The target is a HEAT repeat domain-containing protein from Nocardioides.

Target sequence: MRAGTNQFSDPQPTSRAGLAESIEADDPDLISERLIALSLTDVDPDWLTGRSIELASHRSPQVRRAAVVALGHIARVHRAIDADVVLPHLRAMSDDPELAGAAADALDDIEMFAGDVHDRGTDG

Starting binder, a nanobody numbered sequentially along its chain: QVQLVESGGGPVEAGGSLRLSCAASGRYSSALNMAWFRQAPGKEREFLSVLISIDGSTSIADSVKGRFTMSRDPAKITVYLQMNGLKPEDTAVYYCAALYYIDDPRPVRESDVGDWGQGTQVTVSS

The two are predicted to dock like this:
Amino acid sequence: MRAGTNQFSDPQPTSRAGLAESIEADDPDLISERLIALSLTDVDPDWLTGRSIELASHRSPQVRRAAVVALGHIARVHRAIDADVVLPHLRAMSDDPELAGAAADALDDIEMFAGDVHDRGTDG
Amino acid sequence: QVQLVESGGGPVEAGGSLRLSCAASGRYSSALNMAWFRQAPGKEREFLSVLISIDGSTSIADSVKGRFTMSRDPAKITVYLQMNGLKPEDTAVYYCAALYYIDDPRPVRESDVGDWGQGTQVTVSS
């Protein structure tokens, strides 16, 4: 379930509230850990895609790489990524040496698993 | 991709102020880093300002620092360029730009831009 708990207990690490908490704390280790974990759950992939795109410009290279990994997971696990929208982001990230490897992996995942969303984009 | 619509341009007297707006639409448009550029007659496009989506931080080009400020609405739909103390040399077409990725604070180049708006004319009369 997304929306961890804000009723009275601490948010679950693999929830929207848990990710929001780590971003508020600006803790790169927590953000990265929770973002990747959340990308492997049944979270709304559209919501997580937007979060991942935004976090890809975080000041921490660790967080930026985690965001790219999350995009690849969304394509591979959820098969619900909008390739036409996401590909320009990944291509721009590929020009950054710190992200190139993760971006290439995410592009491969989109090419392999995102046919559900769109018949074109990665293959042109 | 995303569509960007600038507004708020027009004629203004020297020393006056204008507020430009750029409305972004399209999927994930609220996650984008946004920039303002301008192009004066006969010149190349000049970077003015960038706003980073995740934290709202801004960077302003030295040429307009102290006179121009960039901001956005809380819903992250619209970015603004507040222009004060306008001079005739500020006469230009002002462009909104969406950036698909940026790694460091630095002057944004045209090659970093993913989508451009159509531009809005600002004309400063003396």
């Amino acid at each position: 379930m997304r929306a961890g708990t804000n009723q009275f207990s601490d948010p679950q690490p693999t929830s929207r509230a848990g990710l929001a908490e780590s971003i508020e704390a600006d803790d790169p280790d927590l953000i990265s850990e929770r973002l990747i974990a959340l990308s492997l759950t049944d979270v709304d992939p559209d919501w997580l895609t937007g979060r991942s795109i935004e976090l890809a410009s975080h000041r921490s290279p660790q967080v930026r790489r985690a965001a790219v990994v999350a995009l690849g997971h969304i394509a591979r696990v959820h098969r619900a990524i909008d390739a036409d929208v996401v590909l320009p982001h990944l291509r721009a990230m590929s020009d950054d040496p710190e992200l190139a490897g993760a971006a290439a992996d995410a592009l491969d995942d989109i090419e392999m698993f995102a046919g559900d969303v769109h018949d074109r984009g990665t293959d042109g | 991709q995303v569509q960007l619509v600038e507004s708020g341009g027009g004629p203004v007297e020297a020393g006056g102020s204008l507020r430009l707006s750029c409305a972004a639409s399209g999927r994930y448009s609220s996650a984008l880093n946004m920039a303002w550029f301008r192009q004066a007659p006969g010149k190349e496009r000049e970077f003015l300002s960038v706003l980073i989506s995740i934290d709202g931080s801004t960077s302003i080009a030295d040429s307009v620092k102290g006179r121009f400020t960039m901001s956005r609405d809380p819903a992250k739909i619209t970015v603004y360029l507040q222009m004060n103390g306008l001079k005739p040399e500020d006469t230009a077409v002002y462009y909104c730009a969406a950036l698909y990725y940026i790694d460091d604070p630095r002057p944004v180049r045209e090659s970093d831009v993913g989508d451009w708006g159509q531009g809005t004319q600002v004309t400063v009369s003396s």

Every structure here is a computer model, and every binding outcome is a prediction rather than a measurement.

Problem: Can I order R27F, S53N and I54T together without worrying about losing binding?

Solution: No, predicted binding drops sharply. In the starting binder, R27 in CDR1 forms salt bridges with target D46 and D82. In CDR2, S53 hydrogen-bonds to target E54, and I54 rests against target E54 and L55. The candidate has no reliable bound arrangement, and the blame cannot be assigned to one mutation. The starting binder remains the working design.

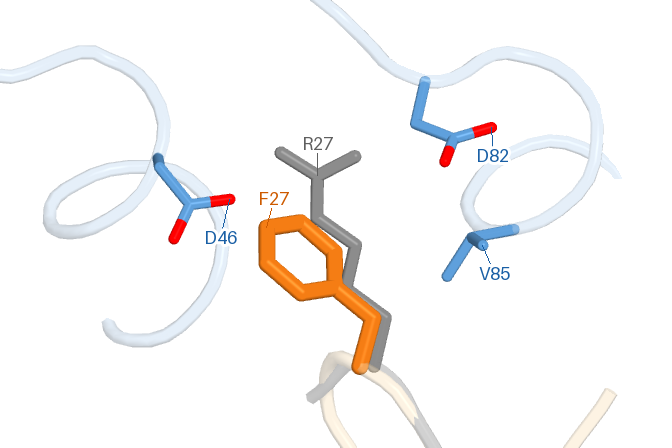
R27F near target D46, D82 and V85, with the candidate laid onto the earlier pose; old side chains are gray, new ones orange and target residues blue. Each close-up shows one of several predicted models, with close polar atoms joined by dashes; the description keeps to bonds found in a majority of the models.

Problem: R27E would impair recognition of the target. True?

Solution: True, predicted recognition is severely impaired. The positive arginine pairs with target D46 and D82, whereas glutamate brings a negative charge close to both. Trading attraction for repulsion probably explains the loss, and R27 stays.

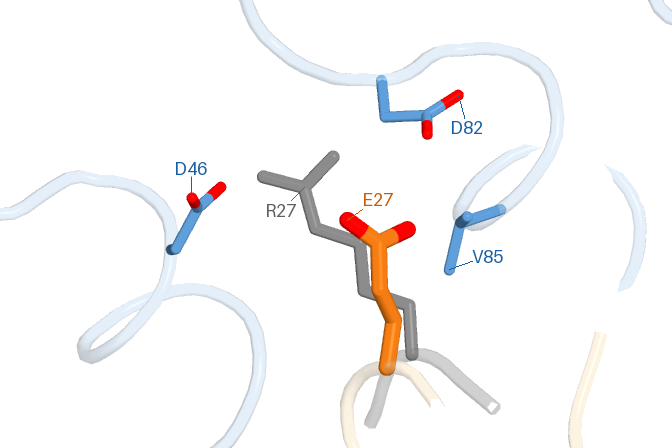
R27E beside target D46, D82 and V85.

Problem: Does combining Y28S, S53A and Y101M sacrifice binding strength?

Solution: Yes, much of the predicted strength is sacrificed. Binder Y28 in CDR1 hydrogen-bonds to target D46 and covers T49, G50, I53 and V85. Binder Y101 in CDR3 lies against target A56, A92, M93 and L99 and hydrogen-bonds to R64 and D96. The candidate removes both rings, along with the binder's S53 hydroxyl, and the model finds no convincing way to dock it. None of the mutations is kept.

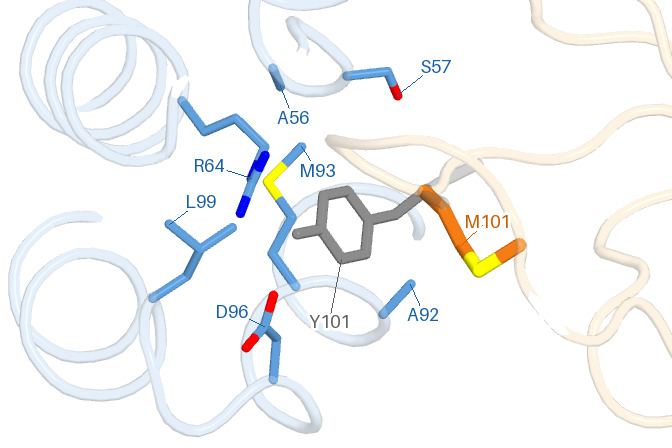
Y101M near target A56, R64, A92, M93, D96 and L99, with the candidate laid onto the earlier pose.

Problem: Is binding to the target lower or higher after Y28F?

Solution: Much lower, in the prediction. Phenylalanine touches the same target residues as tyrosine but has no hydroxyl to bond with target D46. Binder S53 also loses its packing on target E54. The ring alone seems insufficient at this position, so Y28 stays.

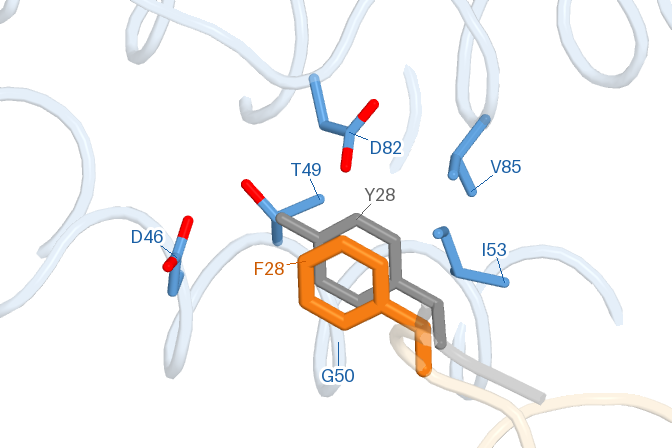
Y28F among target D46, T49, G50, I53, D82 and V85.

Problem: Are N33M, Y100G and Y101H together tolerated without loss of affinity?

Solution: No, predicted affinity falls steeply. Binder N33 in CDR1 hydrogen-bonds to target S57, while methionine finds no lasting partner. In CDR3, Y100 normally sits on target P88 and H89. The candidate docks differently, with G100 grazing target D109, M112 and F113, and H101 reaching D105, D108 and D109. These new contacts apparently cannot replace the original ones, and the working design stands.

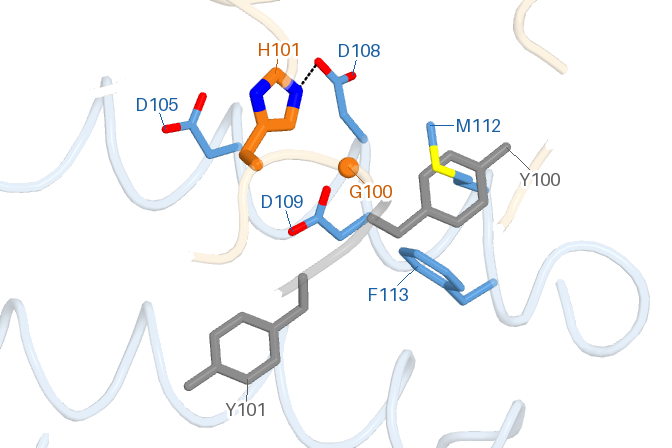
Y101H and Y100G near target D105, D108, D109, M112 and F113, with the old binder laid onto the new pose.

Problem: With S53A alone, is binding to the target tightened or loosened?

Solution: Loosened, by the look of the model. Binder S53 packs against and hydrogen-bonds to E54 on a target helix, whereas alanine hardly reaches it. Serine's hydroxyl suits a carboxylate, and its removal probably accounts for the clear decline. S53 is retained.

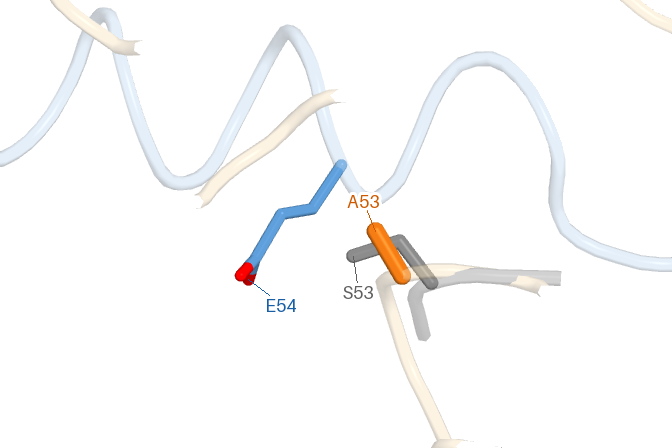
S53A next to target E54.

Problem: Can I order L32Y without worrying about losing binding?

Solution: Yes, binding is predicted to improve. Leucine at this CDR1 position only brushes target H89. Tyrosine, longer and tipped with a hydroxyl, both packs against that histidine and hydrogen-bonds to it. This plausibly outweighs the packing lost between binder Y101 and target A56. L32Y enters the working design.

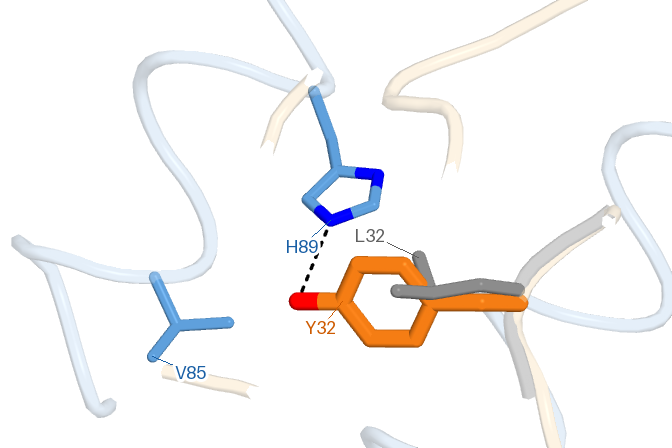
L32Y beside target V85 and H89.

Problem: R27Y, S30F and A31G together would impair recognition of the target. True?

Solution: True, modelled recognition suffers greatly. All three lie in CDR1, where R27 holds its salt bridges, S30 skims target E54, and A31 fits against target G50, I53 and E54. The candidate adopts another pose: Y27 meets target D95, D96 and P97, F30 meets P88, H89 and A92, and G31 just grazes S57. Losing the arginine may contribute, but the effects cannot be separated. The candidate is set aside.

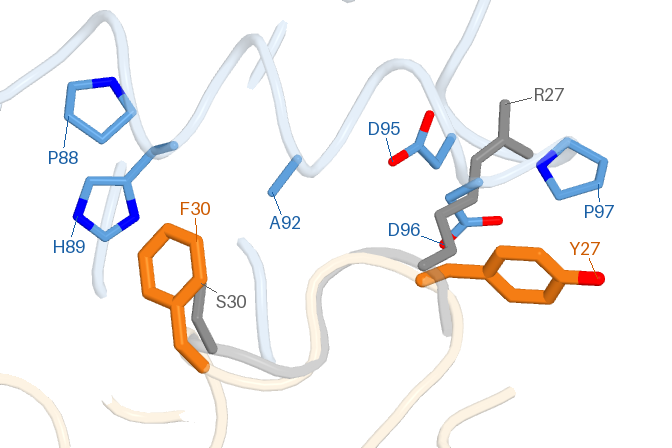
R27Y and S30F near target P88, H89, A92, D95, D96 and P97, with the old binder laid onto the new pose.

Problem: Does combining R27Q, Y28D and Y100N sacrifice binding strength?

Solution: Yes, predicted strength falls a long way. No dependable pose emerges. The binder gives up the charge that pairs with target D46 and D82, the ring that covers T49 and G50, and the ring on P88 and H89. Aspartate at binder position 28 would also face the acidic target D46, a likely mismatch. The working design is unchanged.

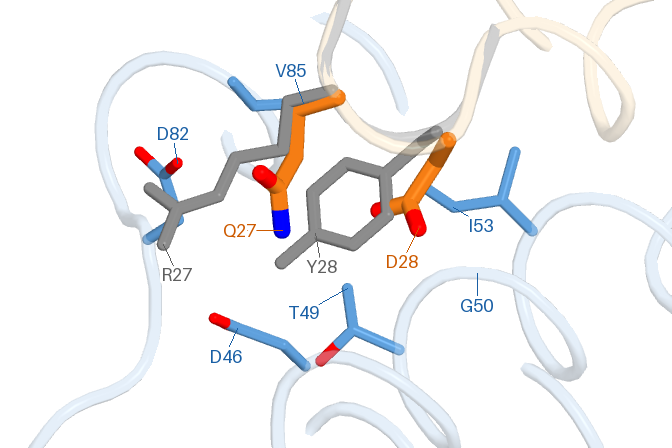
Y28D and R27Q near target D46, T49, G50, I53, D82 and V85, with the candidate laid onto the earlier pose.

Problem: Is binding lower or higher after R27W, Y28D and L99H?

Solution: Far lower, according to the prediction. The binder's placement is again uncertain. Tryptophan offers bulk but cannot form the arginine's salt bridges, and aspartate lacks the broad face of Y28. Binder L99 in CDR3 has only slight contact with target H89, and the share owed to its mutation is unknown. Nothing is carried forward.

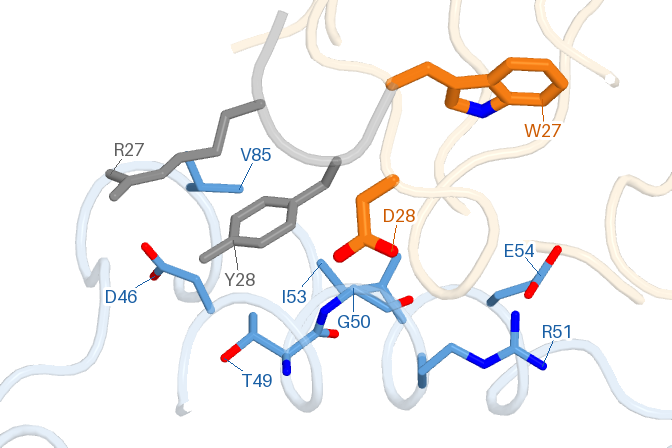
Y28D and R27W near target D46, T49, G50, R51, I53, E54 and V85, with the candidate laid onto the earlier pose.

Problem: Is Y100L tolerated without loss of affinity?

Solution: Yes, it is tolerated, with predicted affinity about unchanged. Leucine still packs on target P88 and H89, suggesting that this spot needs no aromatic ring. The hydrogen bonds to H89 from binder Y32 and the position 100 backbone disappear, while Y32 gains packing on target I53 and binder Y101 regains target A56. With no net advantage, the working design keeps Y100 at this step.

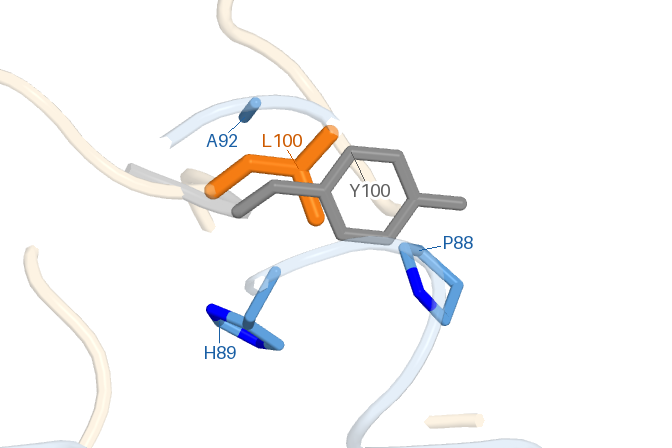
Y100L against target P88, H89 and A92.

Problem: With D103S, is binding to the target tightened or loosened?

Solution: Seemingly neither, in the model. Binder D103 in CDR3 sits near target D96, which shares its negative charge. Serine removes that pairing and touches target R64, but the even result suggests that the repulsion costs little. D103 stays.

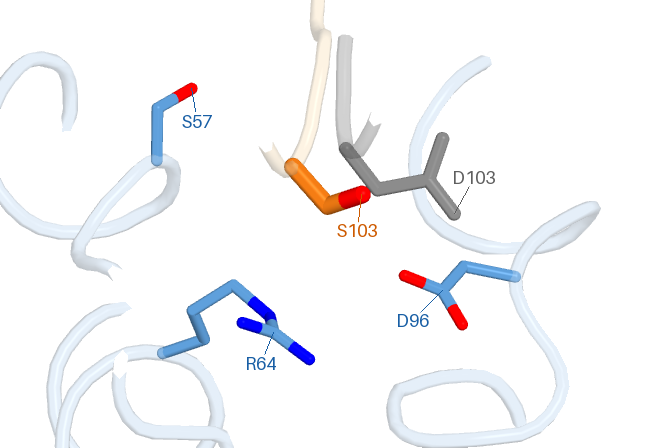
D103S near target S57, R64 and D96.

Problem: Can I order Y32I, L99V and Y101G together without worrying about losing binding?

Solution: No, expected binding drops heavily. Binder I32 and V99 make no consistent contact with the target. G101 makes a backbone hydrogen bond to target H89 but has no side chain to cover target A92, M93, D96 and L99. Elsewhere, binder R27 loses its salt bridge to target D82, and Y28 its hydrogen bond to target D46. New bonds to the target backbone at A80 and D82 apparently do not compensate, and the candidate is dropped.

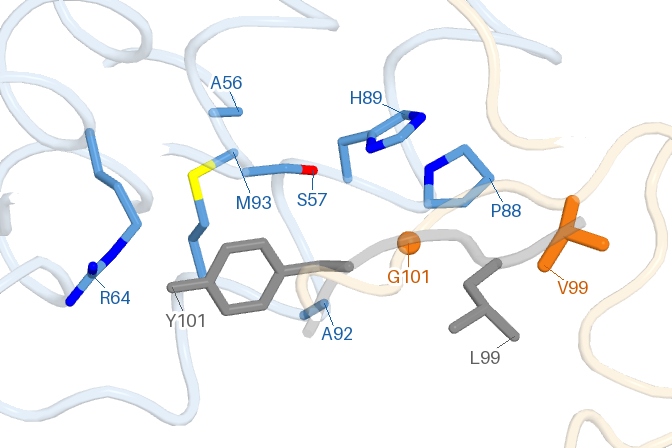
Y101G and L99V near target A56, S57, R64, P88, H89, A92 and M93.

Problem: R27Q, S53H and L99I together would impair recognition of the target. True?

Solution: True, the model predicts a large impairment. Binder Q27 manages a hydrogen bond to target D46 but neither salt bridge. Binder H53 preserves the contacts with target E54, yet framework residue K76 loses its salt bridge to that glutamate, and binder I99 drifts out of contact. Added packing on target I53 and A56 seems unable to offset the missing charge pairs. The working design stays as it is.

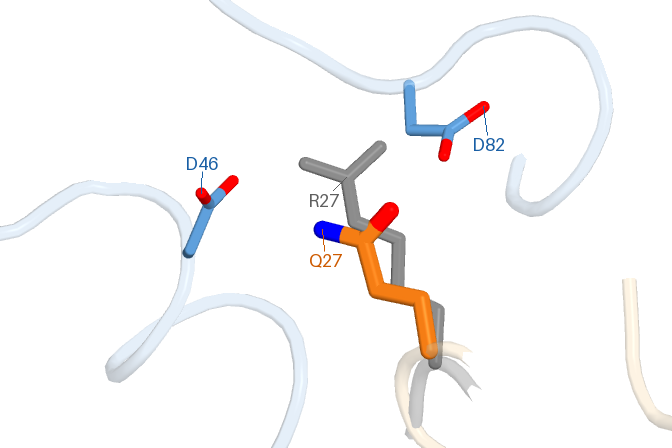
R27Q beside target D46 and D82.

Problem: Does combining I54V, Y100L and D104E sacrifice binding strength?

Solution: No, predicted strength improves. Binder V54 keeps isoleucine's packing on target E54 and H58 but lets go of L55. Binder L100 rests on target P88, with the backbone hydrogen bond to H89 intact. Position 104 in CDR3 has no stable target contact before or after. Binder Y32 trades its H89 hydrogen bond for packing on target I53, and Y101 regains target A56.

Those last shifts also occur with Y100L alone, which is neutral, so the contacts do not explain the gain, and no single mutation earns the credit. All three join the working design.

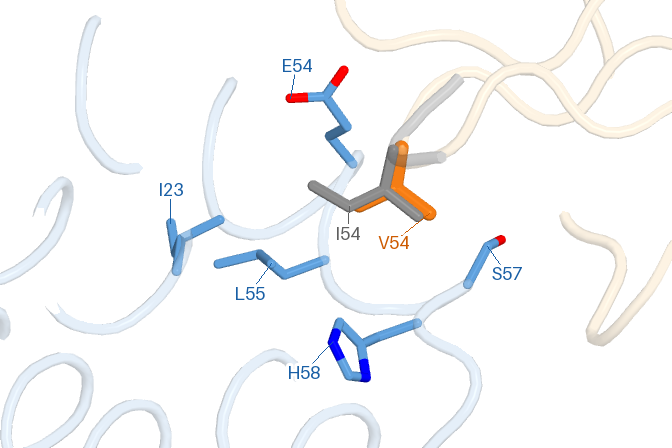
I54V near target I23, E54, L55, S57 and H58.

Problem: Is binding to the target lower or higher after Y101R?

Solution: Much lower, as computed. Binder Y101 packs against target A56, A92, M93, D96 and L99, and hydrogen-bonds to R64, D96 and the A56 backbone. Arginine holds on only to A92, through packing and a bond to its backbone, and forms no salt bridge with D96. Binder I102 also loses its backbone hydrogen bond to target S57, and Y32 its packing on target I53. A flexible, charged chain appears to fit this partly hydrophobic site poorly, so Y101 stays.

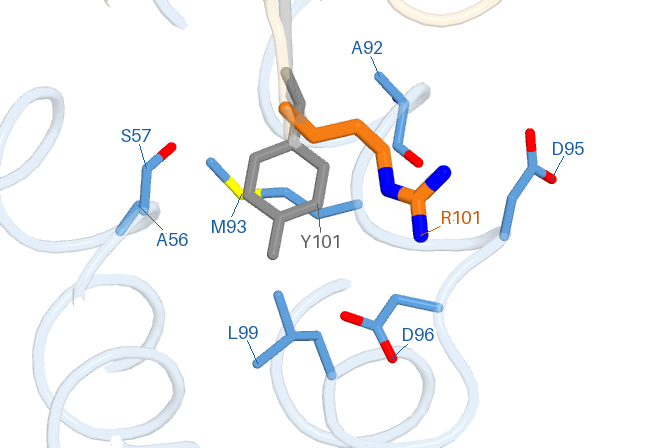
Y101R among target A56, S57, A92, M93, D95, D96 and L99.

Problem: Is Y28R tolerated without loss of affinity?

Solution: No, a great deal of predicted affinity is lost. Binder Y28 hydrogen-bonds to target D46 and lies across T49, G50, D82 and V85. Arginine might seem suited to those aspartates, yet the candidate settles into no trustworthy pose. Together with Y28F, this suggests that the site needs both the ring and its hydroxyl. Y28 is kept.

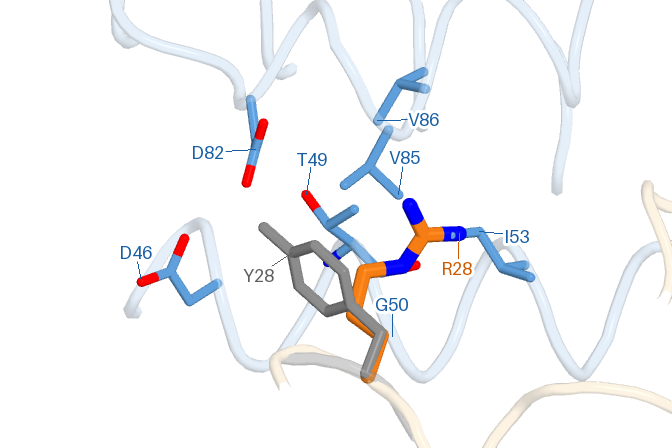
Y28R near target D46, T49, G50, I53, D82, V85 and V86, with the candidate laid onto the earlier pose.

Problem: With L99E in the binder, is binding tightened or loosened?

Solution: Greatly loosened, to judge by the model. Leucine makes only a glancing contact with target H89, and glutamate makes no lasting one. The pose shifts, with binder Y32 losing its packing on target I53 and Y101 on target A92. So small a direct contact hardly explains the drop; leucine may instead support the shape of CDR3. The mutation is not adopted.

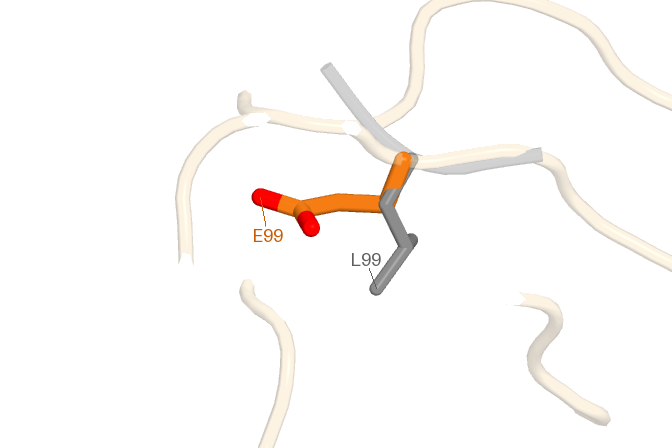
L99E, with the old binder laid onto the new pose and no target residue close enough to be drawn.

The best design overall carries L32Y, I54V, Y100L and D104E. It is predicted to bind better than the starting nanobody, and its interface is modelled with confidence.

Final sequence: QVQLVESGGGPVEAGGSLRLSCAASGRYSSAYNMAWFRQAPGKEREFLSVLISVDGSTSIADSVKGRFTMSRDPAKITVYLQMNGLKPEDTAVYYCAALLYIDEPRPVRESDVGDWGQGTQVTVSS

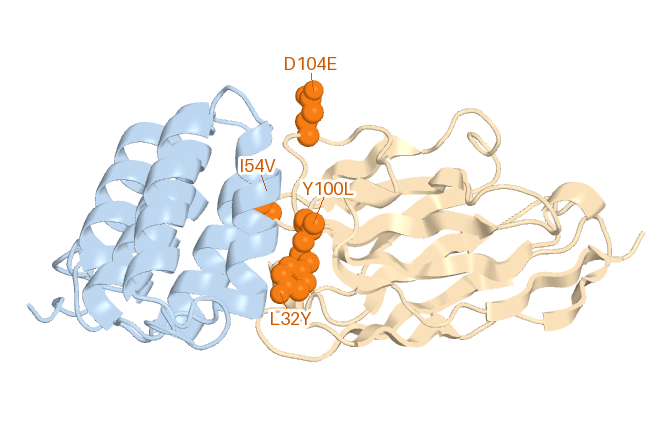
The whole final complex, with the target in pale blue, the binder in pale orange and side chains that differ from the start as orange spheres.

The predictions favor a binder with three main anchors on this largely helical surface. Arginine at position 27 pairs with target D46 and D82. Tyrosine at 28 covers the target around T49, G50 and V85 while bonding to D46. Tyrosine at 101 combines packing on target A56, A92, M93 and L99 with hydrogen bonds to R64 and D96.

Around these, the models favor tyrosine over leucine at binder position 32, against target H89, and serine over alanine at 53, facing target E54. Binder A31, N33, K76 and the I102 backbone also make contacts, though none is tested alone. There is some freedom elsewhere in the binder: position 54 accommodates isoleucine or valine, 100 tyrosine or leucine, 103 aspartate or serine, and 104 either acidic residue.

The predictions argue against a negative charge at binder positions 27 or 99, against removing the hydroxyl at 28 or 53, and against replacing either anchoring tyrosine with arginine, even with acidic target residues close by.